# Mutating a nanobody against a DinB-like protein

A helical valine, hydrophobic beside its serine and asparagine neighbours, stands out at this site on a DinB-like domain-containing protein from Macrococcus. Every structure and binding effect described here is a computational prediction, not a measurement.

Target: MNNQYPIGQYEVPTNISNSDVSRWIADITSFPDQLKSILQNISDDQLSNQYREGSWDVRTLVHHMADSHLYGYQRTKLILTEDNPPVSTYKENEWVFLEDSKNDIEDSIQLITGVHNRWASILVNLSEPDLNRTMQHPDNGIVPLKQMLSLYAWHGKHHLEHIKIALS

Starting nanobody (VHH): QVQLQESGGGLVQAGGSLRLSCAASGFTFPILLMGWYRQAPGKEREFVAAILGGIYDAYADSVKGRFTISRDNAKNTVYLQMNSLKPEDTAVYYCAALGRRGNSLRFYWGQGTQVTVSS

A model of the two together, with the target as the first chain:
């Protein structure tokens, strides 16, 4: 088992079907409950557990997912309201050293819950034309919404597995 | 209060079939997503199938072609027809729903129903 990529690296999907999109929406909408279930009964000492030597710990992973999924939610709204809007990237490895990443994880769990609840309201009503709308990514070029959903479905599962490994 | 009530689990021989049902009650508005997850002993809960908006279904690769999800919106009930069952399908099957109670949109789980497939 590769603890860095426990479900494999993200790969841009080809030939995206409606079934693929439905699967990714289900993954995104169920994510907060899956996270809370894994973190149920966690002790404060376990927040410092790592999934491999030198990796982020559980605390950092939770805060990172809050930051990352806020971006995914906001990008979804930009794609749906603007014509191929430019989006920014962010330096996740620098963000995790900011002071808010040292906080208790409850604020980030609440943020994830609120973001994903609002995100779900949008995602469950998307049409085929909506899914084909795009954003301009500085590194990846033109990215359709349906492709972006595959990334965030993978990203949530990817880091849930990191947390499971850290707590095992 | 919100409830998801699963039924239809049980013991079946490999190659057999079962039909799971999940009746939803206490939700304020049409349920936006209904589906099934499962958890085998010593394993994590995994996605099985879901219906989004009543027309978009999805399946895990391991069950495609064998399982069919369907939904009766009038009864707020989701079904999982499981055919060609294998011992590796043995798990507790959980109904899942994304729905509203009042103005609060939440993801809800049922208590689960055991499915055991003997060889």
């Amino acid at each position: 088992m590769n603890n860095q990529y426990p479900i494999g690296q993200y790969e841009v999907p080809t030939n995206i079907s409606n079934s693929d999109v439905s699967r990714w929406i289900a993954d995104i909408t169920s994510f907060p409950d899956q996270l809370k279930s894994i973190l149920q009964n966690i002790s404060d000492d376990q927040l410092s557990n790592q999934y491999r030597e030198g990796s982020w710990d559980v605390r950092t992973l939770v805060h990172h997912m809050a930051d990352s999924h806020l971006y995914g939610y906001q990008r979804t709204k930009l794609i749906l309201t603007e014509d191929n809007p430019p989006v920014s990237t962010y330096k996740e490895n620098e963000w995790v050293f900011l002071e808010d990443s040292k906080n208790d994880i409850e604020d980030s769990i609440q943020l994830i819950t609120g973001v994903h609840n609002r995100w779900a309201s949008i995602l469950v009503n998307l049409s085929e034309p909506d899914l084909n709308r795009t954003m301009q990514h500085p590194d990846n070029g033109i990215v359709p919404l349906k492709q972006m959903l595959s990334l965030y479905a993978w990203h949530g599962k990817h880091h849930l597995e990191h947390i499971k490994i850290a707590l095992s | 209060q919100v409830q998801l009530q699963e039924s239809g689990g049980g013991l079946v021989q490999a190659g057999g079939s079962l039909r799971l049902s999940c009746a939803a009650s206490g939700f304020t508005f049409p349920i936006l997503l209904m589906g099934w997850y499962r958890q085998a002993p010593g394993k994590e809960r995994e996605f099985v199938a879901a219906i989004l908006g009543g027309i978009y279904d999805a399946y895990a690769d391991s069950v495609k072609g064998r399982f069919t999800i369907s939904r009766d919106n009038a009864k707020n009930t989701v079904y999982l027809q499981m055919n060609s069952l294998k011992p590796e399908d043995t798990a507790v099957y959980y109904c899942a729903a994304l729905g509203r109670r009042g103005n609060s949109l939440r993801f809800y789980w049922g208590q689960g129903t055991q499915v055991t497939v003997s060889s």

Numbering is sequential along each chain, and residues are the binder's unless marked as the target's. Each variant is built on and compared with the incumbent, the best design so far.

## G54N

Q: G54, in CDR2, has no steady target contact. Is the G54N variant a predicted improvement over the incumbent?

A: No, it's on par, so the starting design stays. N54 makes no steady contact either, which probably leaves its amide nothing to contribute.

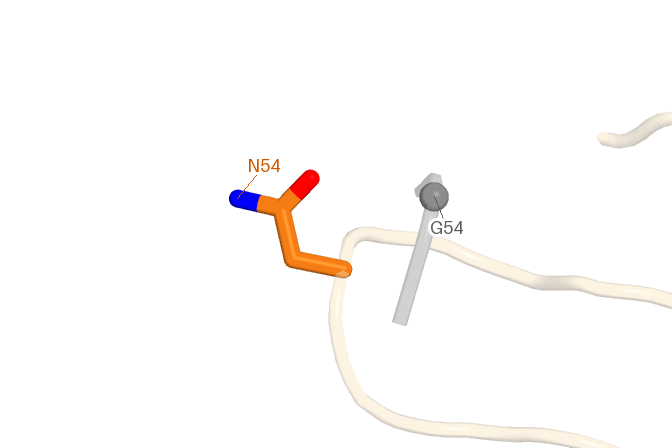
G54N has no target residue near enough to draw; close-ups show old side chains in gray, new ones in orange and target residues in blue. Throughout, dashed lines are the polar contacts of just the one model drawn; the text counts only contacts that most of the models share.

## L105N

Q: L105, in CDR3, rests against target S121, and its backbone hydrogen-bonds to target N117. Does L105N bring about stronger predicted binding?

A: No, predicted binding weakens, and the mutation is dropped. The variant cannot be placed reliably on the target, so its contacts are unknown. A polar amide may be a poor substitute for leucine's nonpolar surface here.

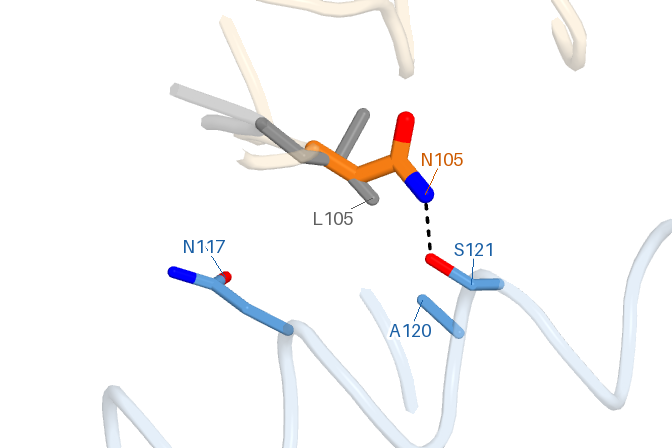
L105N beside target N117, A120 and S121.

## R106T and F107Y

Q: In CDR3, R106 grazes target N117, while F107 lies against target T29 and S30. Up, down or flat: computed binding after R106T and F107Y?

A: Down, and the incumbent stands. No dependable pose emerges. Tyrosine's added hydroxyl may fit badly where the ring meets the helix, but the lost arginine could also be responsible.

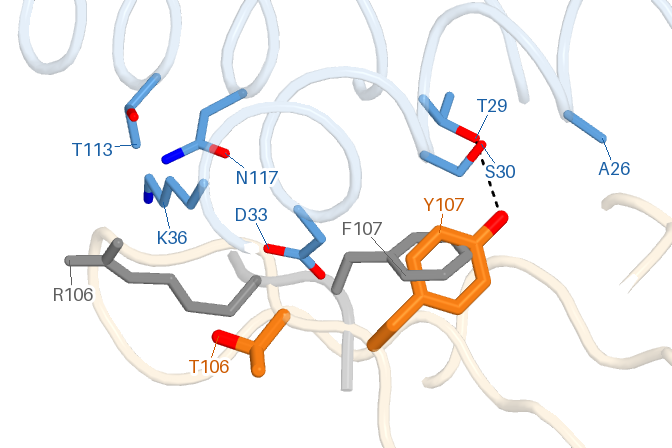
R106T and F107Y with nearby target residues, including T29, S30, D33 and N117.

## L98V and R100N

Q: Also in CDR3, L98 leans on target T29, and R100 only brushes target S121. How do L98V and R100N alter the way the binder recognises the target?

A: Predicted recognition worsens, so neither is kept. The binder's placement becomes uncertain. Both side chains get shorter and may no longer reach the target, though their effects cannot be separated.

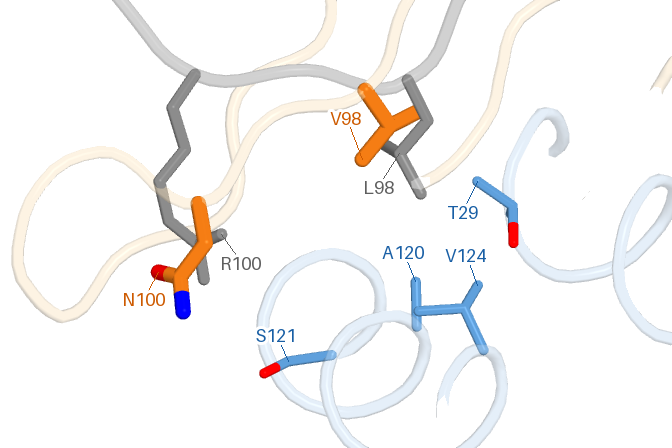
L98V and R100N near target T29, A120, S121 and V124.

## D57L and R106E

Q: D57, in CDR2, lightly touches target S19 and S22, as R106 does target N117. Is the variant with D57L and R106E a predicted improvement?

A: No, it's a step backward and is discarded. One mutation removes a charge and the other reverses one, but without a trustworthy pose, contacts cannot explain the loss.

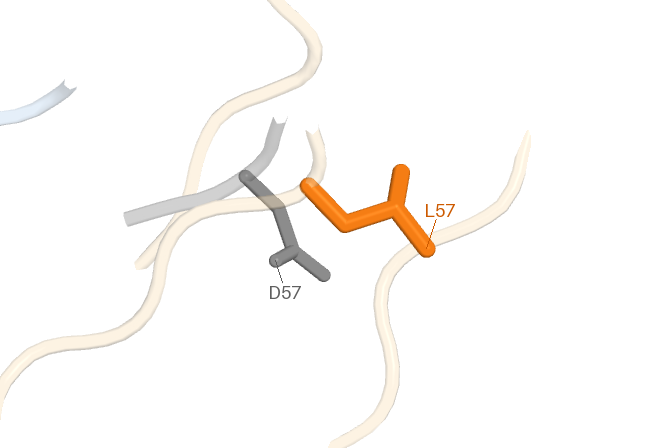
D57L, with no target residue close enough to show.

## A58S

Q: A58, in CDR2, sits against target S22. Does A58S bring about stronger modelled binding?

A: No; modelled binding roughly matches the incumbent's, and alanine stays. S58 touches target S19, S22 and R23. The backbones of Y56 and D57 gain hydrogen bonds to target S22 and S19, respectively. However, L52 leaves target I25, and L105 trades its bond to target N117 for contact with target A120. The gains and losses plausibly cancel.

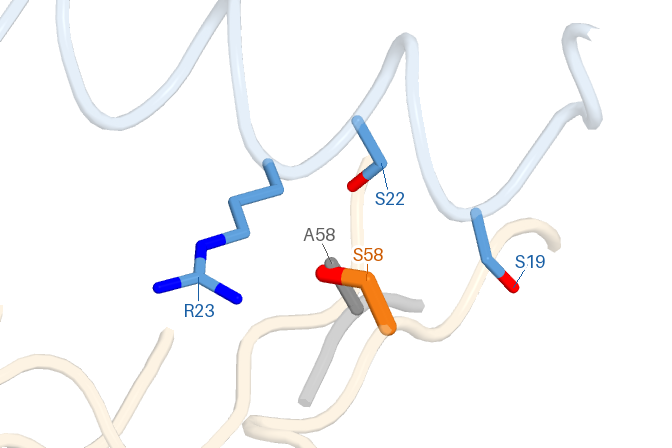
A58S beside target S19, S22 and R23.

## L32M, L33D and D57K

Q: In CDR1, L32 contacts target V124 and L33 contacts target A26; D57 skims target S19 and S22. Up, down or flat: predicted binding after L32M, L33D and D57K?

A: Down, and all three are dropped. The pose is unreliable. Burying aspartate's charge against an alanine is a plausible cost, but no single mutation is isolated.

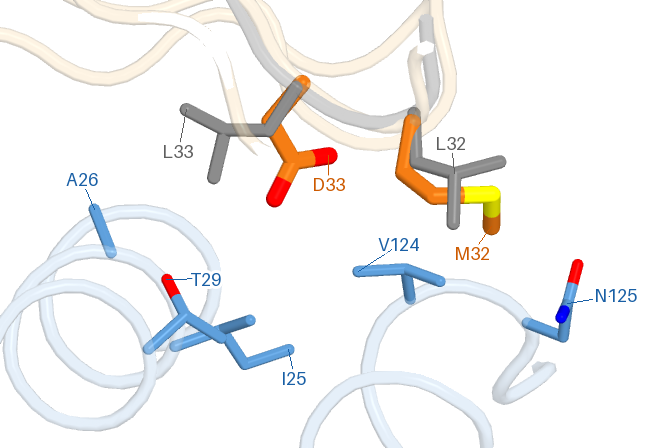
L32M and L33D, laid onto the earlier design's pose, near target I25, A26, T29, V124 and N125.

## L33R and D57T

Q: L33 rests on target A26, and D57 makes faint contact with target S19 and S22. How do L33R and D57T alter recognition?

A: Modelled recognition worsens, leaving the incumbent in place. Again no convincing pose appears. Variants with either charge at binder position 33 fare worse, suggesting that it needs a nonpolar side chain, although both carry other mutations.

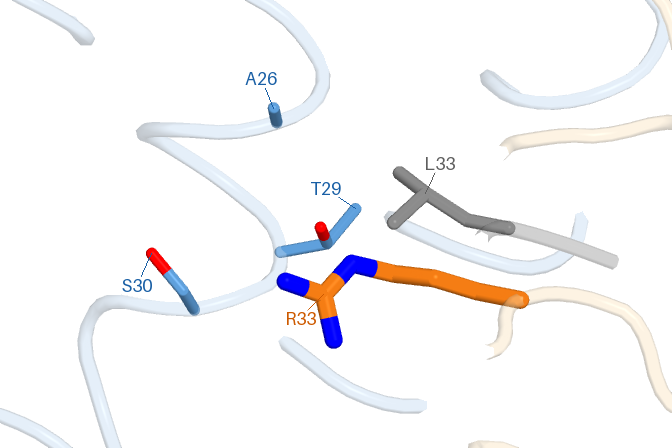
L33R near target A26, T29 and S30.

## A58G

Q: The methyl group of A58 is its whole side chain, and the residue lies against target S22. Is the A58G variant a predicted improvement?

A: Yes, a large one, and it becomes the incumbent. G58 only grazes target S19 and S22, and L105 loses its packing against target S121, so contacts do not explain the gain. Glycine may let CDR2 settle more comfortably along the helix, or allow a backbone shape that alanine and serine resist.

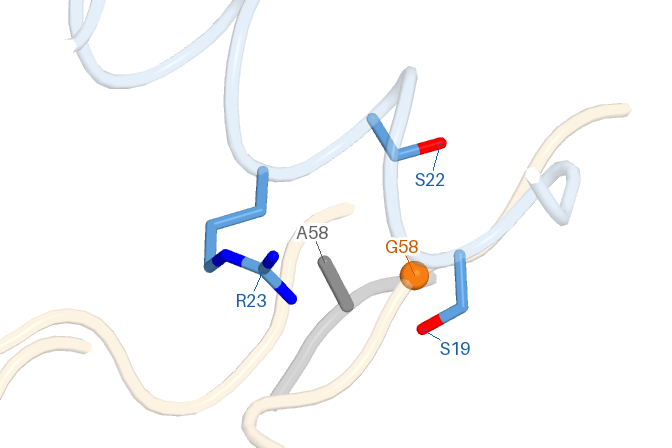
A58G beside target S19, S22 and R23.

## Y56Q

Q: Y56, in CDR2, now lies against target N18 and hydrogen-bonds to the backbone of target E128. Does Y56Q bring about stronger computed binding?

A: No; computed binding is about the same, and tyrosine stays. Q56 instead bonds through its backbone to target S22, while I55 gains contact with target S22 and S127. These may make up for the lost tyrosine contacts.

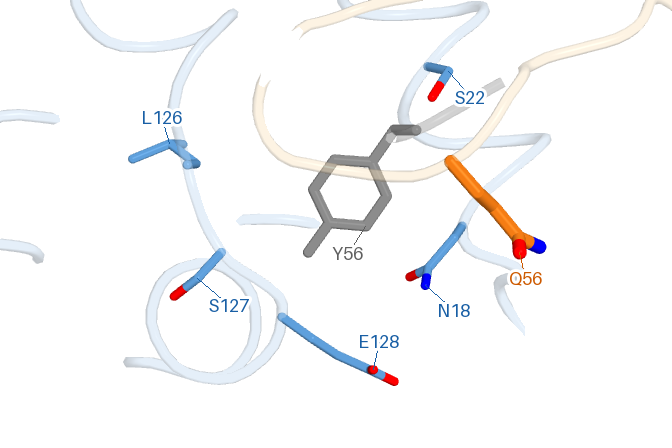
Y56Q among target N18, S22, L126, S127 and E128.

## Y56M and R106Y

Q: Y56 engages target N18 and E128, while R106 now has no steady partner on the target. Up, down or flat: expected binding after Y56M and R106Y?

A: Flat, so the incumbent holds. M56 keeps the contact with target N18 but loses the bond to target E128. The backbone of D57 gains a bond to target S22, and Y106 makes no steady contact. The tyrosine at binder position 56 again seems replaceable.

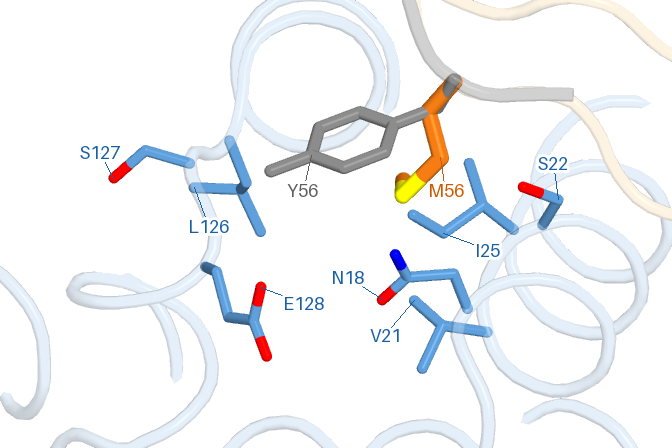
Y56M with surrounding target residues, including N18, V21, S22 and E128.

## Y56M and D57T

Q: Y56 still meets target N18 and E128, and D57 brushes target N18, S19 and S22. How do Y56M and D57T alter recognition?

A: Predicted recognition improves, and both mutations are carried forward. M56 rests on target N18, and the backbone of T57 hydrogen-bonds to target S22. The previous variant has equivalent contacts without a gain, so they are not the whole explanation. Neutral, branched threonine may suit this stretch better than aspartate, perhaps only alongside M56. That would also point to L33R as the likelier cause of the earlier loss involving D57T.

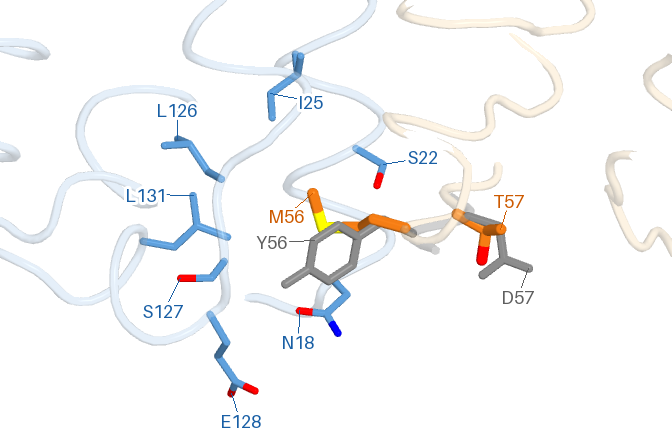
Y56M and D57T near target residues including N18, S22, E128 and L131.

## G58A and Y59M

Q: In CDR2, G58 skims target S19 and S22, and the backbone of Y59 hydrogen-bonds to target S19 and R23. Is the variant with G58A and Y59M a predicted improvement?

A: No, it's a large step backward, and neither mutation is kept. A58 presses on target S22 and R23, while M59 loses both bonds and only grazes target R23. A new hydrogen bond from Y37 to target S30 does not compensate. The restored methyl may hold the backbone off the helix, consistent with the A58G result, though Y59M could share the blame.

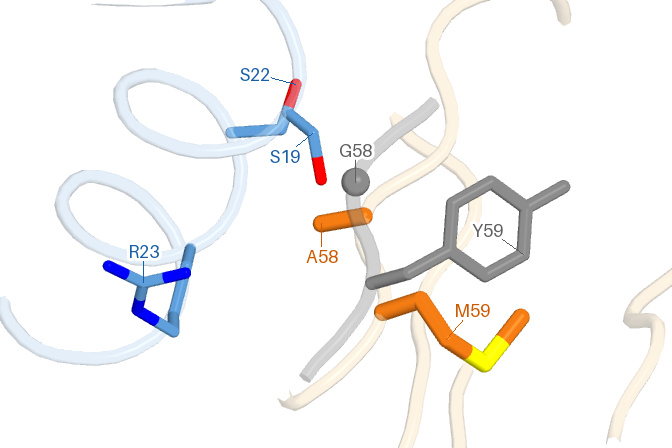
G58A and Y59M beside target S19, S22 and R23.

## I31V, M34Y and G53I

Q: I31 and M34, in CDR1, have no steady target contact, and G53, in CDR2, just reaches target V124 and N125. Up, down or flat: modelled binding after I31V, M34Y and G53I?

A: Up, and all three join the incumbent. I53 nestles against target V124, while V31 and Y34 make no steady contact. Pairing two hydrophobic side chains is the simplest explanation, but the CDR1 mutations could help indirectly by shaping the loops.

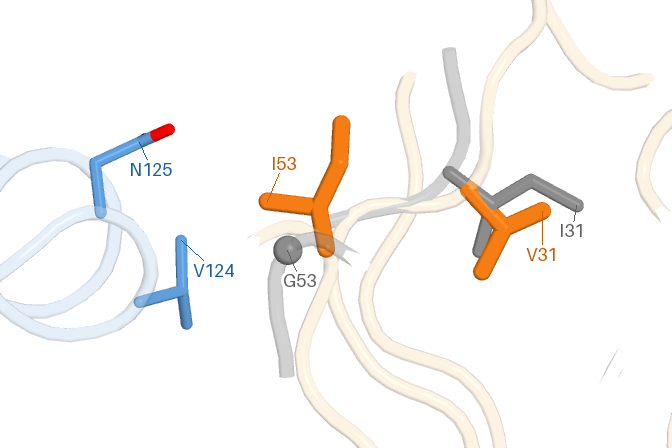
G53I and I31V with target V124 and N125.

## G54N and L98N

Q: G54 now shares a backbone-to-backbone hydrogen bond with target V124, and L98 leans on target T29. Do G54N and L98N bring about stronger predicted binding?

A: Yes, stronger binding is predicted, and both are kept. N54 hydrogen-bonds to the backbone of target V124 and L126, and N98 maintains contact with target T29. G54N makes little difference in the starting design, so the intervening mutations may have brought its amide within reach of partners. L98N may contribute too, since neither is tested alone here.

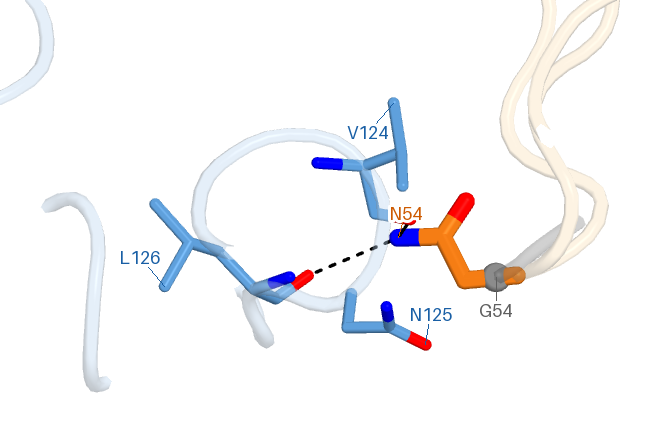
G54N beside target V124, N125 and L126.

## What this target wants from a binder

The best design carries I31V, M34Y, G53I, G54N, Y56M, D57T, A58G and L98N. It is predicted to bind far better than the start, with a confidently modelled interface.

Final nanobody: QVQLQESGGGLVQAGGSLRLSCAASGFTFPVLLYGWYRQAPGKEREFVAAILINIMTGYADSVKGRFTISRDNAKNTVYLQMNSLKPEDTAVYYCAANGRRGNSLRFYWGQGTQVTVSS

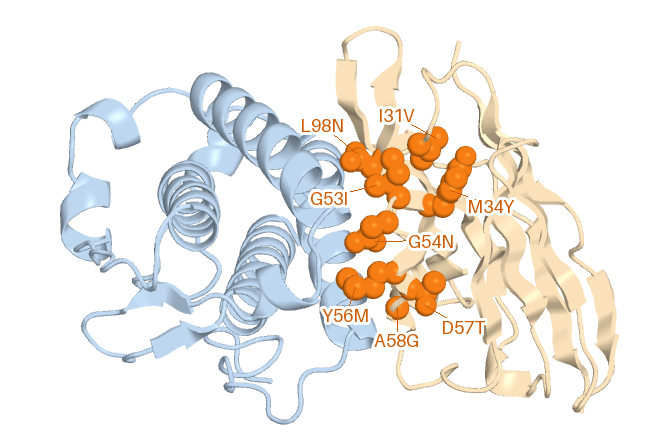
The whole final complex, with the target pale blue, the binder pale orange and side chains that differ from the start as orange spheres.

The predictions favor a hydrophobic cluster around target V124, supplied by L32, L33, L52 and I53 and extending to target I25, A26 and T29. Aromatic rings cover the helix bearing those three residues: F47 meets target R23 and A26, and F107 meets target T29, S30 and D33. Binder position 56 is more tolerant, with methionine lying against target N18, V21 and L131.

Elsewhere in CDR2, they favor glycine at position 58, the clearest single gain, flanked by T57 and Y59, whose backbones bond to target S22 and S19. Asparagine suits position 54 once it can reach the target's backbone, and is accepted at position 98. In the framework, E44 forms a salt bridge with target K164, despite the like charge of nearby target E161, and W109 hydrogen-bonds to target D33; no variant tests either.

The predictions disfavor replacing L105 with asparagine. With less certainty, because the mutations come in combinations, they also argue against a charge at binder position 33 and against the pairs R106T with F107Y, L98V with R100N, D57L with R106E, and especially G58A with Y59M.